The target is the type-2 KH domain of the small ribosomal subunit protein uS3c from Cyanidium caldarium.

Target sequence: IRDYIFTNLLRASISRIQINRQFNQVELQLHTSRPGVIIGRSGTGIDSLKRNVKNLLSKQSQLKINIIDVT

The binder is a 93-residue helical minibinder, starting as: PSRRVRRIARSLYKIQRRFEDVVENAHKYSRDELIREHEEIARSLDKVNNKALRAGKKALKKGSPDDDELLHILVHIAIASGMVAGILERLRN

Predicted complex (target, then binder):
């Protein structure tokens, strides 16, 4: 029952995504009311996100991901 | 956004809707059926993820502005994939 509220938050778990691009650095600032969902159990969620984004970036680019709790 | 990026976003939206439907109707499924449904959702997310990565590499070579939309798509795919993986772990244990 509370799990159904969780489904509605799937689309809204990220309220804002900021992308900062400078020289050799890409910074993602993820504004979320549910940081635990993004991080996942044992960090598996955020590791997957890092892999996917790094596949888009050149090898020379550095990736930084900040998760900002908006609760 | 290009037609390719819009198609990828639409595919992701359909997968998210299917995921929501399975979660809302979980009481109608056996444990094994839920496992199979979530495994199929995970496969579908992986397919869209590969399409988004291929589109992103092409946009990077061309200097296309589609980068930001593809990054948003990849973030949402990662979130959905993490939720599905967590549910599968709970269902299998």
């Amino acid at each position: 029952i509370r799990d159904y509220i969780f489904t509605n938050l799937l689309r809204a778990s990220i309220s804002r995504i900021q992308i900062n691009r400078q020289f050799n650095q890409v910074e993602l600032q993820l504004h979320t009311s549910r940081p635990g969902v993004i991080i996942g159990r044992s960090g598996t969620g955020i590791d997957s996100l890092k892999r996917n984004v790094k596949n888009l970036l050149s090898k020379q680019s550095q990736l930084k991901i900040n998760i900002i709790d908006v609760t | 956004p290009s037609r390719r990026v819009r198609r990828i976003a639409r595919s992701l939206y359909k997968i998210q809707r299917r995921f929501e439907d399975v979660v809302e109707n979980a009481h109608k499924y056996s444990r094994d059926e839920l496992i199979r449904e979530h495994e199929e959702i995970a496969r579908s997310l992986d397919k869209v993820n590969n399409k988004a990565l291929r589109a992103g590499k092409k946009a990077l070579k061309k200097g296309s502005p589609d980068d930001d939309e593809l990054l948003h798509i990849l973030v949402h795919i990662a979130i959905a994939s993490g939720m599905v993986a967590g549910i599968l772990e709970r269902l299998r244990n």

The site spans target helices (Leu9, Leu10, Ile38, Leu49, Val53, Leu56), strands (Ile17, Ile19, Arg21, Leu30) and nearby loops. All structures and binding effects here come from computation, and none has been measured. Each step changes the parent sequence, meaning the best design so far.

## Step 1: L60M

Q: Binder Leu60, on helix 2, only grazes target Leu56. What does L60M do?

A: The variant ranks about level with the parent sequence and is not kept. Methionine lies against target Leu56 and Leu57, but the added contact brings no predicted benefit.

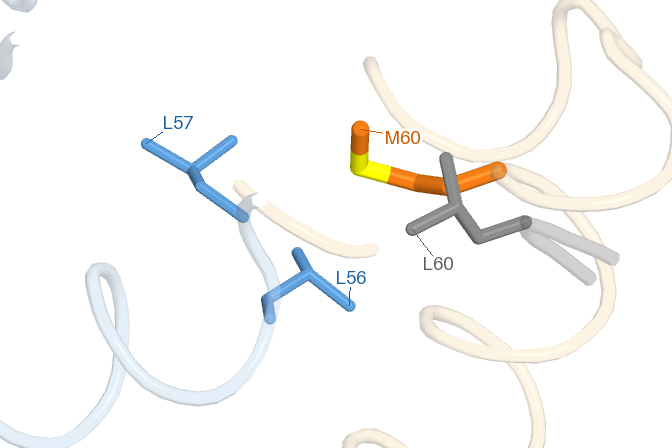
L60M beside target Leu56 and Leu57, with the old side chain gray, the new one orange and target residues blue. Dashes in these pictures mark polar contacts in a single prediction; the discussion ignores those that don't recur across predictions.

## Step 2: E89D

Q: Binder Glu89, on helix 3, rests against target Arg41 and forms a salt bridge with it. How does E89D fare?

A: Predicted binding is essentially unchanged, so glutamate stays. The shorter aspartate loses the packing but keeps the bridge, suggesting that either length serves.

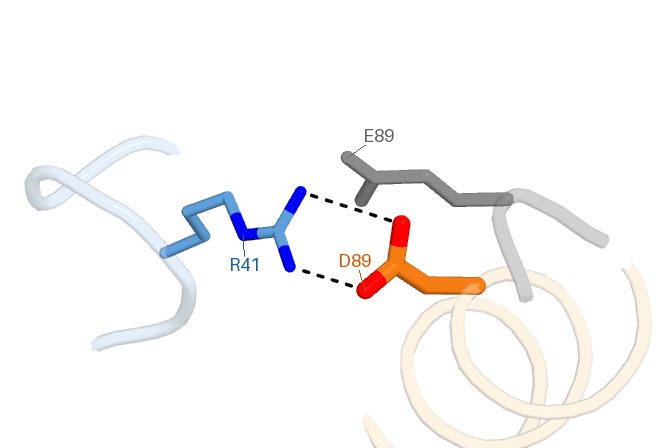
E89D beside target Arg41.

## Step 3: M83F

Q: Binder Met83, on helix 3, touches target Leu10 and Val37. What follows from M83F?

A: It scores about the same, and methionine stays. The ring cannot be placed reliably, so contacts offer no explanation.

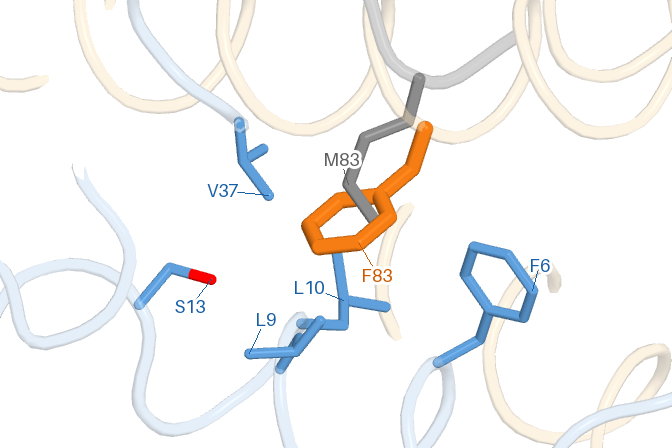
M83F among target Phe6, Leu9, Leu10, Ser13 and Val37.

## Step 4: Q16D

Q: Binder Gln16, on helix 1, has no consistent target contact. Does Q16D matter?

A: The ranking hardly moves, and the change is dropped. Aspartate's placement is uncertain, and perhaps neither polar side chain contributes much.

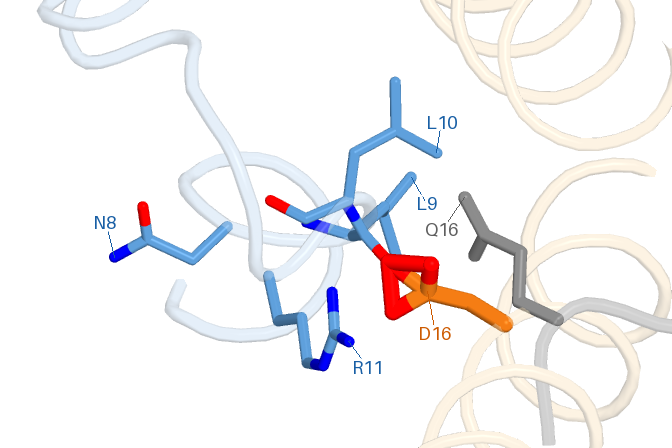
Q16D near target Asn8, Leu9, Leu10 and Arg11.

## Step 5: V75K

Q: Binder Val75, on helix 3, sits against target Ile17, Leu30 and Leu49. What does V75K do?

A: The variant is predicted to bind worse, so valine stays. Its modelled arrangement is unreliable, but burying a charge among these nonpolar residues is probably costly.

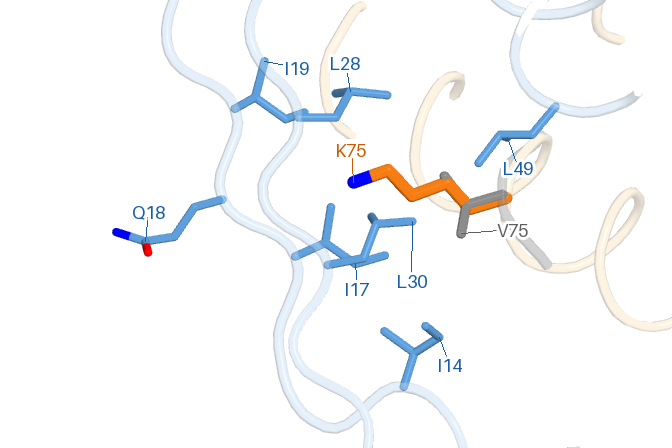
V75K, overlaid on the parent's pose, among target Ile17, Ile19, Leu30 and Leu49.

## Step 6: Q16L

Q: Binder Gln16 still lacks a regular partner on the target. How does Q16L compare?

A: It ranks far higher and becomes the parent sequence. Leucine meets target Phe6 and Leu10, plausibly burying nonpolar surface that glutamine and aspartate suit poorly.

The binder also shifts: its Phe19 reaches target Leu9, and its Leu60 and Leu70 reach target Leu56. Meanwhile binder Asp67 loses its salt bridge to target Arg21, and binder Met83 leaves target Leu10. The gain may partly reflect this repositioning.

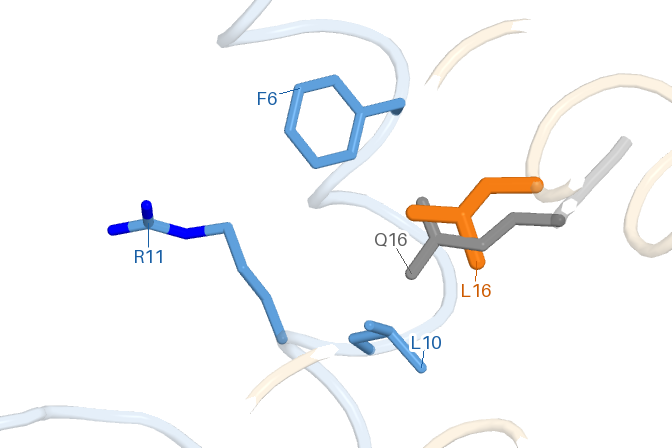
Q16L beside target Phe6, Leu10 and Arg11.

## Step 7: G56L

Q: Binder Gly56, on helix 2, just brushes the target's own Leu56. What comes of G56L?

A: The change is predicted to stabilize the complex and is carried forward. The new leucine contacts target Val53 and Leu56, probably filling space that glycine leaves empty.

Binder Lys57 and Ala78 now meet target Leu56 and Gly45 respectively, and binder Asp67 regains its bridge. Binder Leu70 and Leu74 lose contacts along the same target helix.

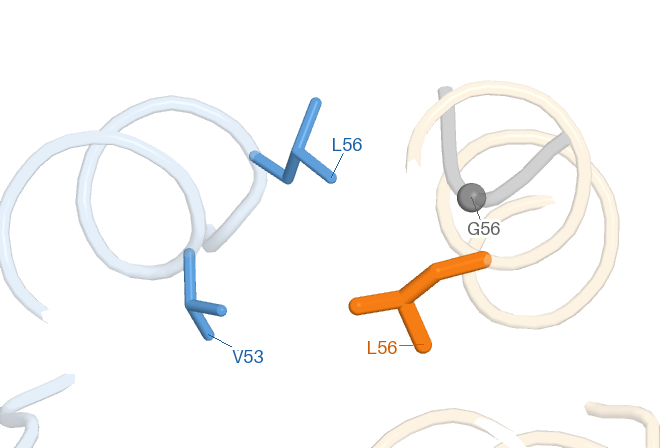
G56L beside target Val53 and Leu56.

## Step 8: A80I

Q: Binder Ala80, on helix 3, lightly touches target Leu10. What is the effect of A80I?

A: It scores far below the parent sequence and is discarded. Isoleucine finds no lasting target contact, and binder Leu16 loses target Leu10. The branched side chain may crowd the neighboring packing.

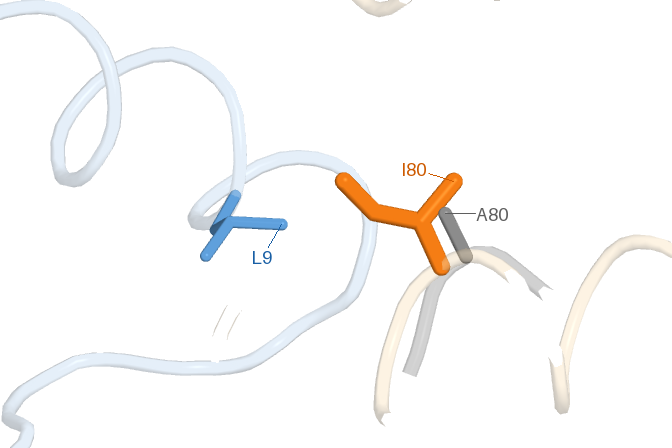
A80I near target Leu9.

## Step 9: D68M

Q: Binder Asp68, on helix 3, forms a salt bridge with target Arg21. How does D68M fare?

A: The two rank alike, so aspartate stays. Methionine trades the bridge for contact with target Ile19, while binder Val23 reaches target Leu9. Gains and losses may cancel.

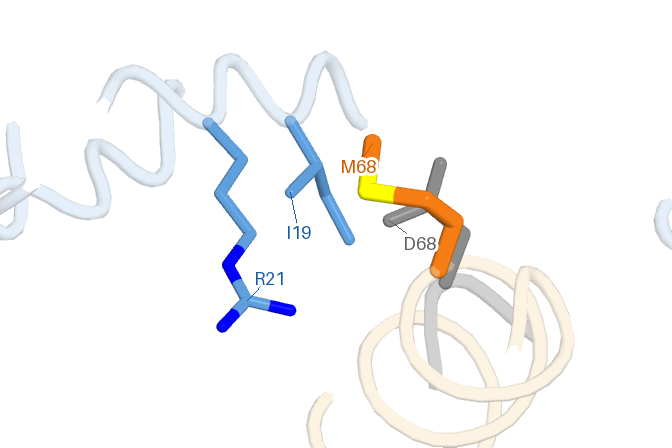
D68M beside target Ile19 and Arg21.

## Step 10: F19L

Q: Binder Phe19, on helix 1, leans on target Leu9. What does F19L do?

A: Predicted binding holds steady, and phenylalanine remains. Leucine reaches the same partner, so the aromatic ring seems dispensable.

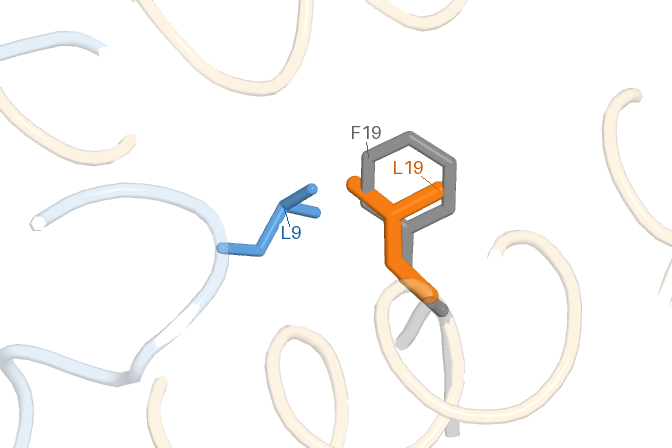
F19L beside target Leu9.

## Step 11: L16Y

Q: Binder Leu16 rests on target Leu10. What happens with L16Y?

A: By the model, the variant is less likely to bind, and leucine stays. Tyrosine touches both target Leu9 and Leu10, but its rigid ring and polar hydroxyl may fit this patch less well.

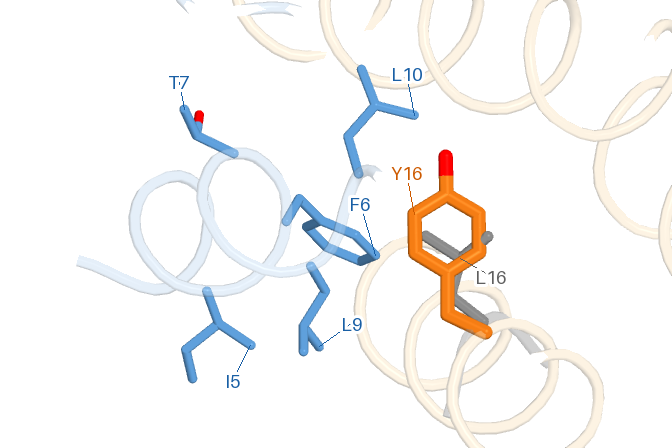
L16Y among target Ile5, Phe6, Thr7, Leu9 and Leu10.

## Step 12: H72W

Q: Binder His72, on helix 3, lies across target strand residues Ile17 and Ile19. How does H72W compare?

A: It ranks lower and is dropped. Tryptophan keeps both partners and adds target Ile5, so the contacts do not explain the decline. Its bulky rings may be hard to accommodate.

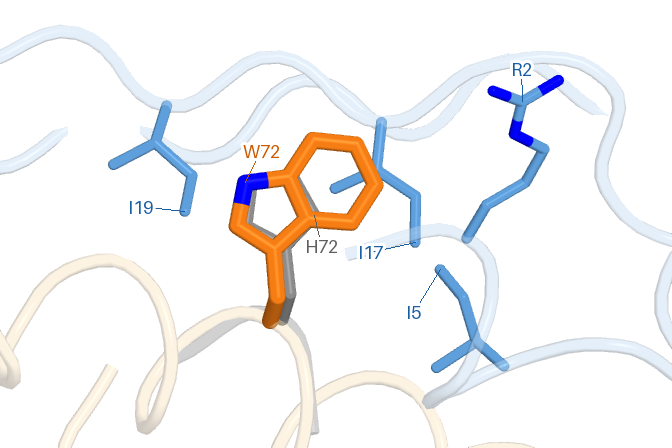
H72W among target Arg2, Ile5, Ile17 and Ile19.

## Step 13: D67K

Q: Binder Asp67, on helix 3, pairs its charge with target Arg21. What follows from D67K?

A: The reversal is predicted to destabilize the complex and is not kept. Lysine lies against target Arg21, and repulsion probably outweighs a new hydrogen bond from binder Glu20 to target Asn8.

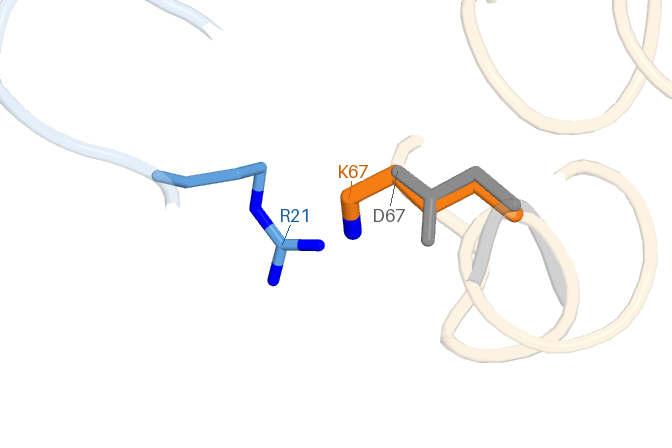
D67K beside target Arg21.

## Step 14: L16D

Q: Binder Leu16 contacts target Leu10. What does L16D do?

A: It scores below the parent sequence, which stands. Aspartate loses that contact and merely skims target Ile5, though binder Arg6 reaches target Ile1. A short, charged group seems a poor cover for this nonpolar patch.

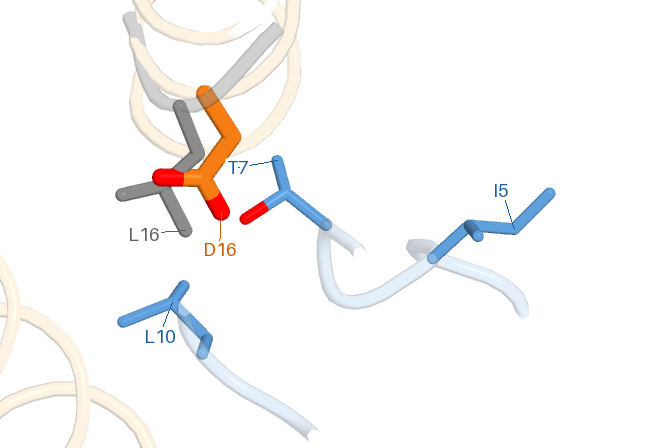
L16D near target Ile5, Thr7 and Leu10.

## Step 15: L56T

Q: Binder Leu56 nestles against target Val53 and Leu56. How does L56T fare?

A: The variant is predicted to bind worse and is set aside. Threonine keeps target Leu56 but misses Val53. Like glycine, it is probably too short to cover both.

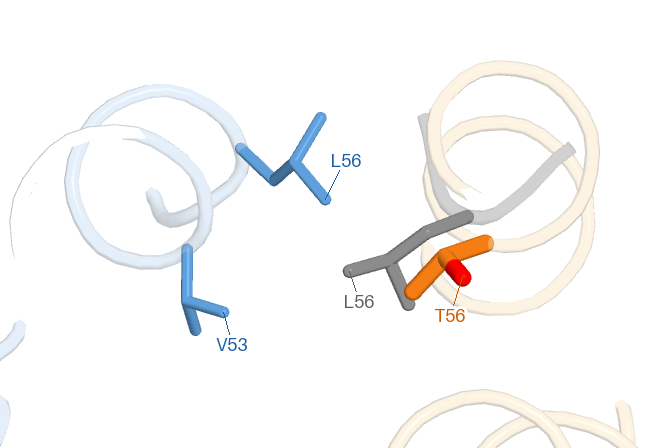
L56T beside target Val53 and Leu56.

## Step 16: H72R

Q: Binder His72 still touches target Ile17 and Ile19. What comes of H72R?

A: It ranks higher and becomes the parent sequence. Arginine retains only target Ile19 and approaches the like-charged target Arg2, while binder Ala78 gains target Ile46. These contacts do not readily explain the gain, though a flexible chain may settle here more easily than histidine or tryptophan rings.

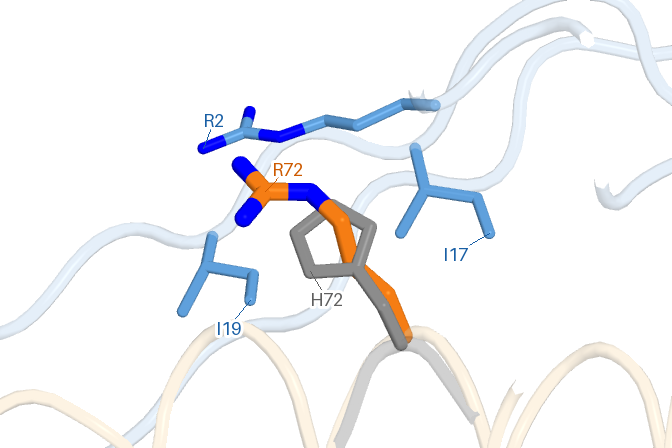
H72R beside target Arg2, Ile17 and Ile19.

## Step 17: I79V

Q: Binder Ile79, on helix 3, sits among target Leu10, Ile14 and Ile38. Does I79V matter?

A: It scores about level, so isoleucine stays. Valine keeps the same partners, which probably makes the lost carbon tolerable.

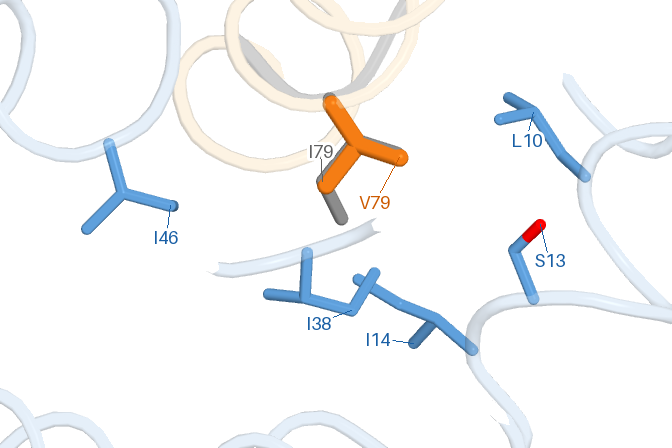
I79V among target Leu10, Ser13, Ile14, Ile38 and Ile46.

## Step 18: D67I

Q: Binder Asp67 forms a salt bridge with target Arg21. What happens with D67I?

A: The variant is more likely to bind, by the model, and is kept. Isoleucine rests against target Arg21, perhaps along its hydrocarbon stem. That would avoid both lysine's repulsion and the cost of stripping water from aspartate.

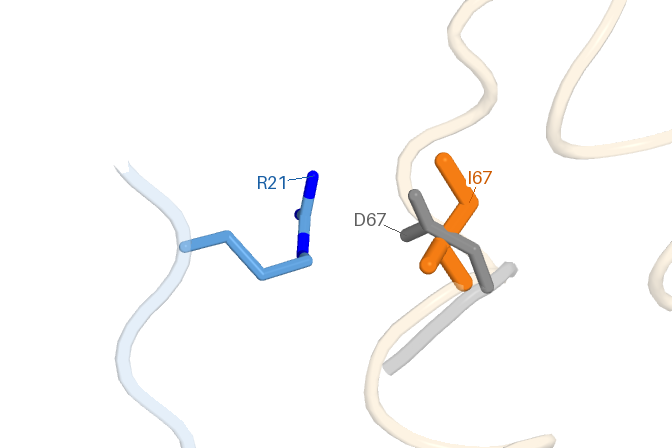
D67I beside target Arg21.

## The resulting design

The best design overall carries Q16L+G56L+D67I+H72R. It ranks far higher than the start, and its interface is predicted with confidence.

Final sequence: PSRRVRRIARSLYKILRRFEDVVENAHKYSRDELIREHEEIARSLDKVNNKALRALKKALKKGSPDIDELLRILVHIAIASGMVAGILERLRN

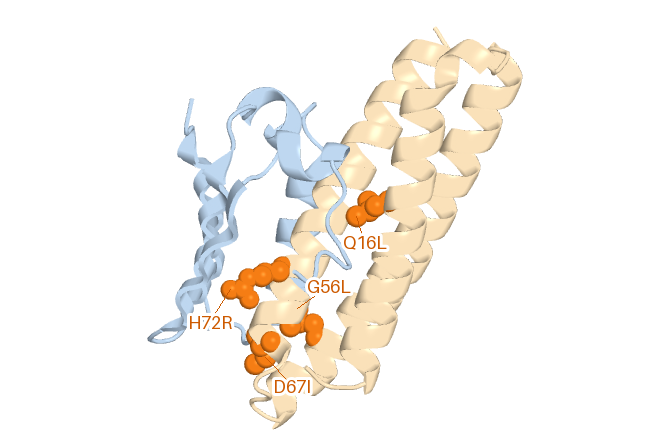
The final complex, with the target pale blue, the binder pale orange and side chains that differ from the start as orange spheres.

## What this target wants

The predictions favor a largely aliphatic binder face, with leucine at position 16 against target Leu10 and leucine at 56 against target Val53 and Leu56. Along helix 3, binder Leu71, Val75, Ile79 and Met83 cover the target's nonpolar strand and helix residues. Near the strands, the model prefers isoleucine at binder position 67 and, for less clear reasons, arginine at 72.

The binder appears to tolerate leucine at 19, methionine at 60 or 68, valine at 79, and either acid at 89 facing target Arg41.

The predictions disfavor lysine at binder positions 67 and 75, aspartate, glutamine or tyrosine at 16, short side chains at 56, tryptophan at 72 and especially isoleucine in place of Ala80. Fit seems to matter more than bulk, since touching more of the target does not reliably improve predicted binding.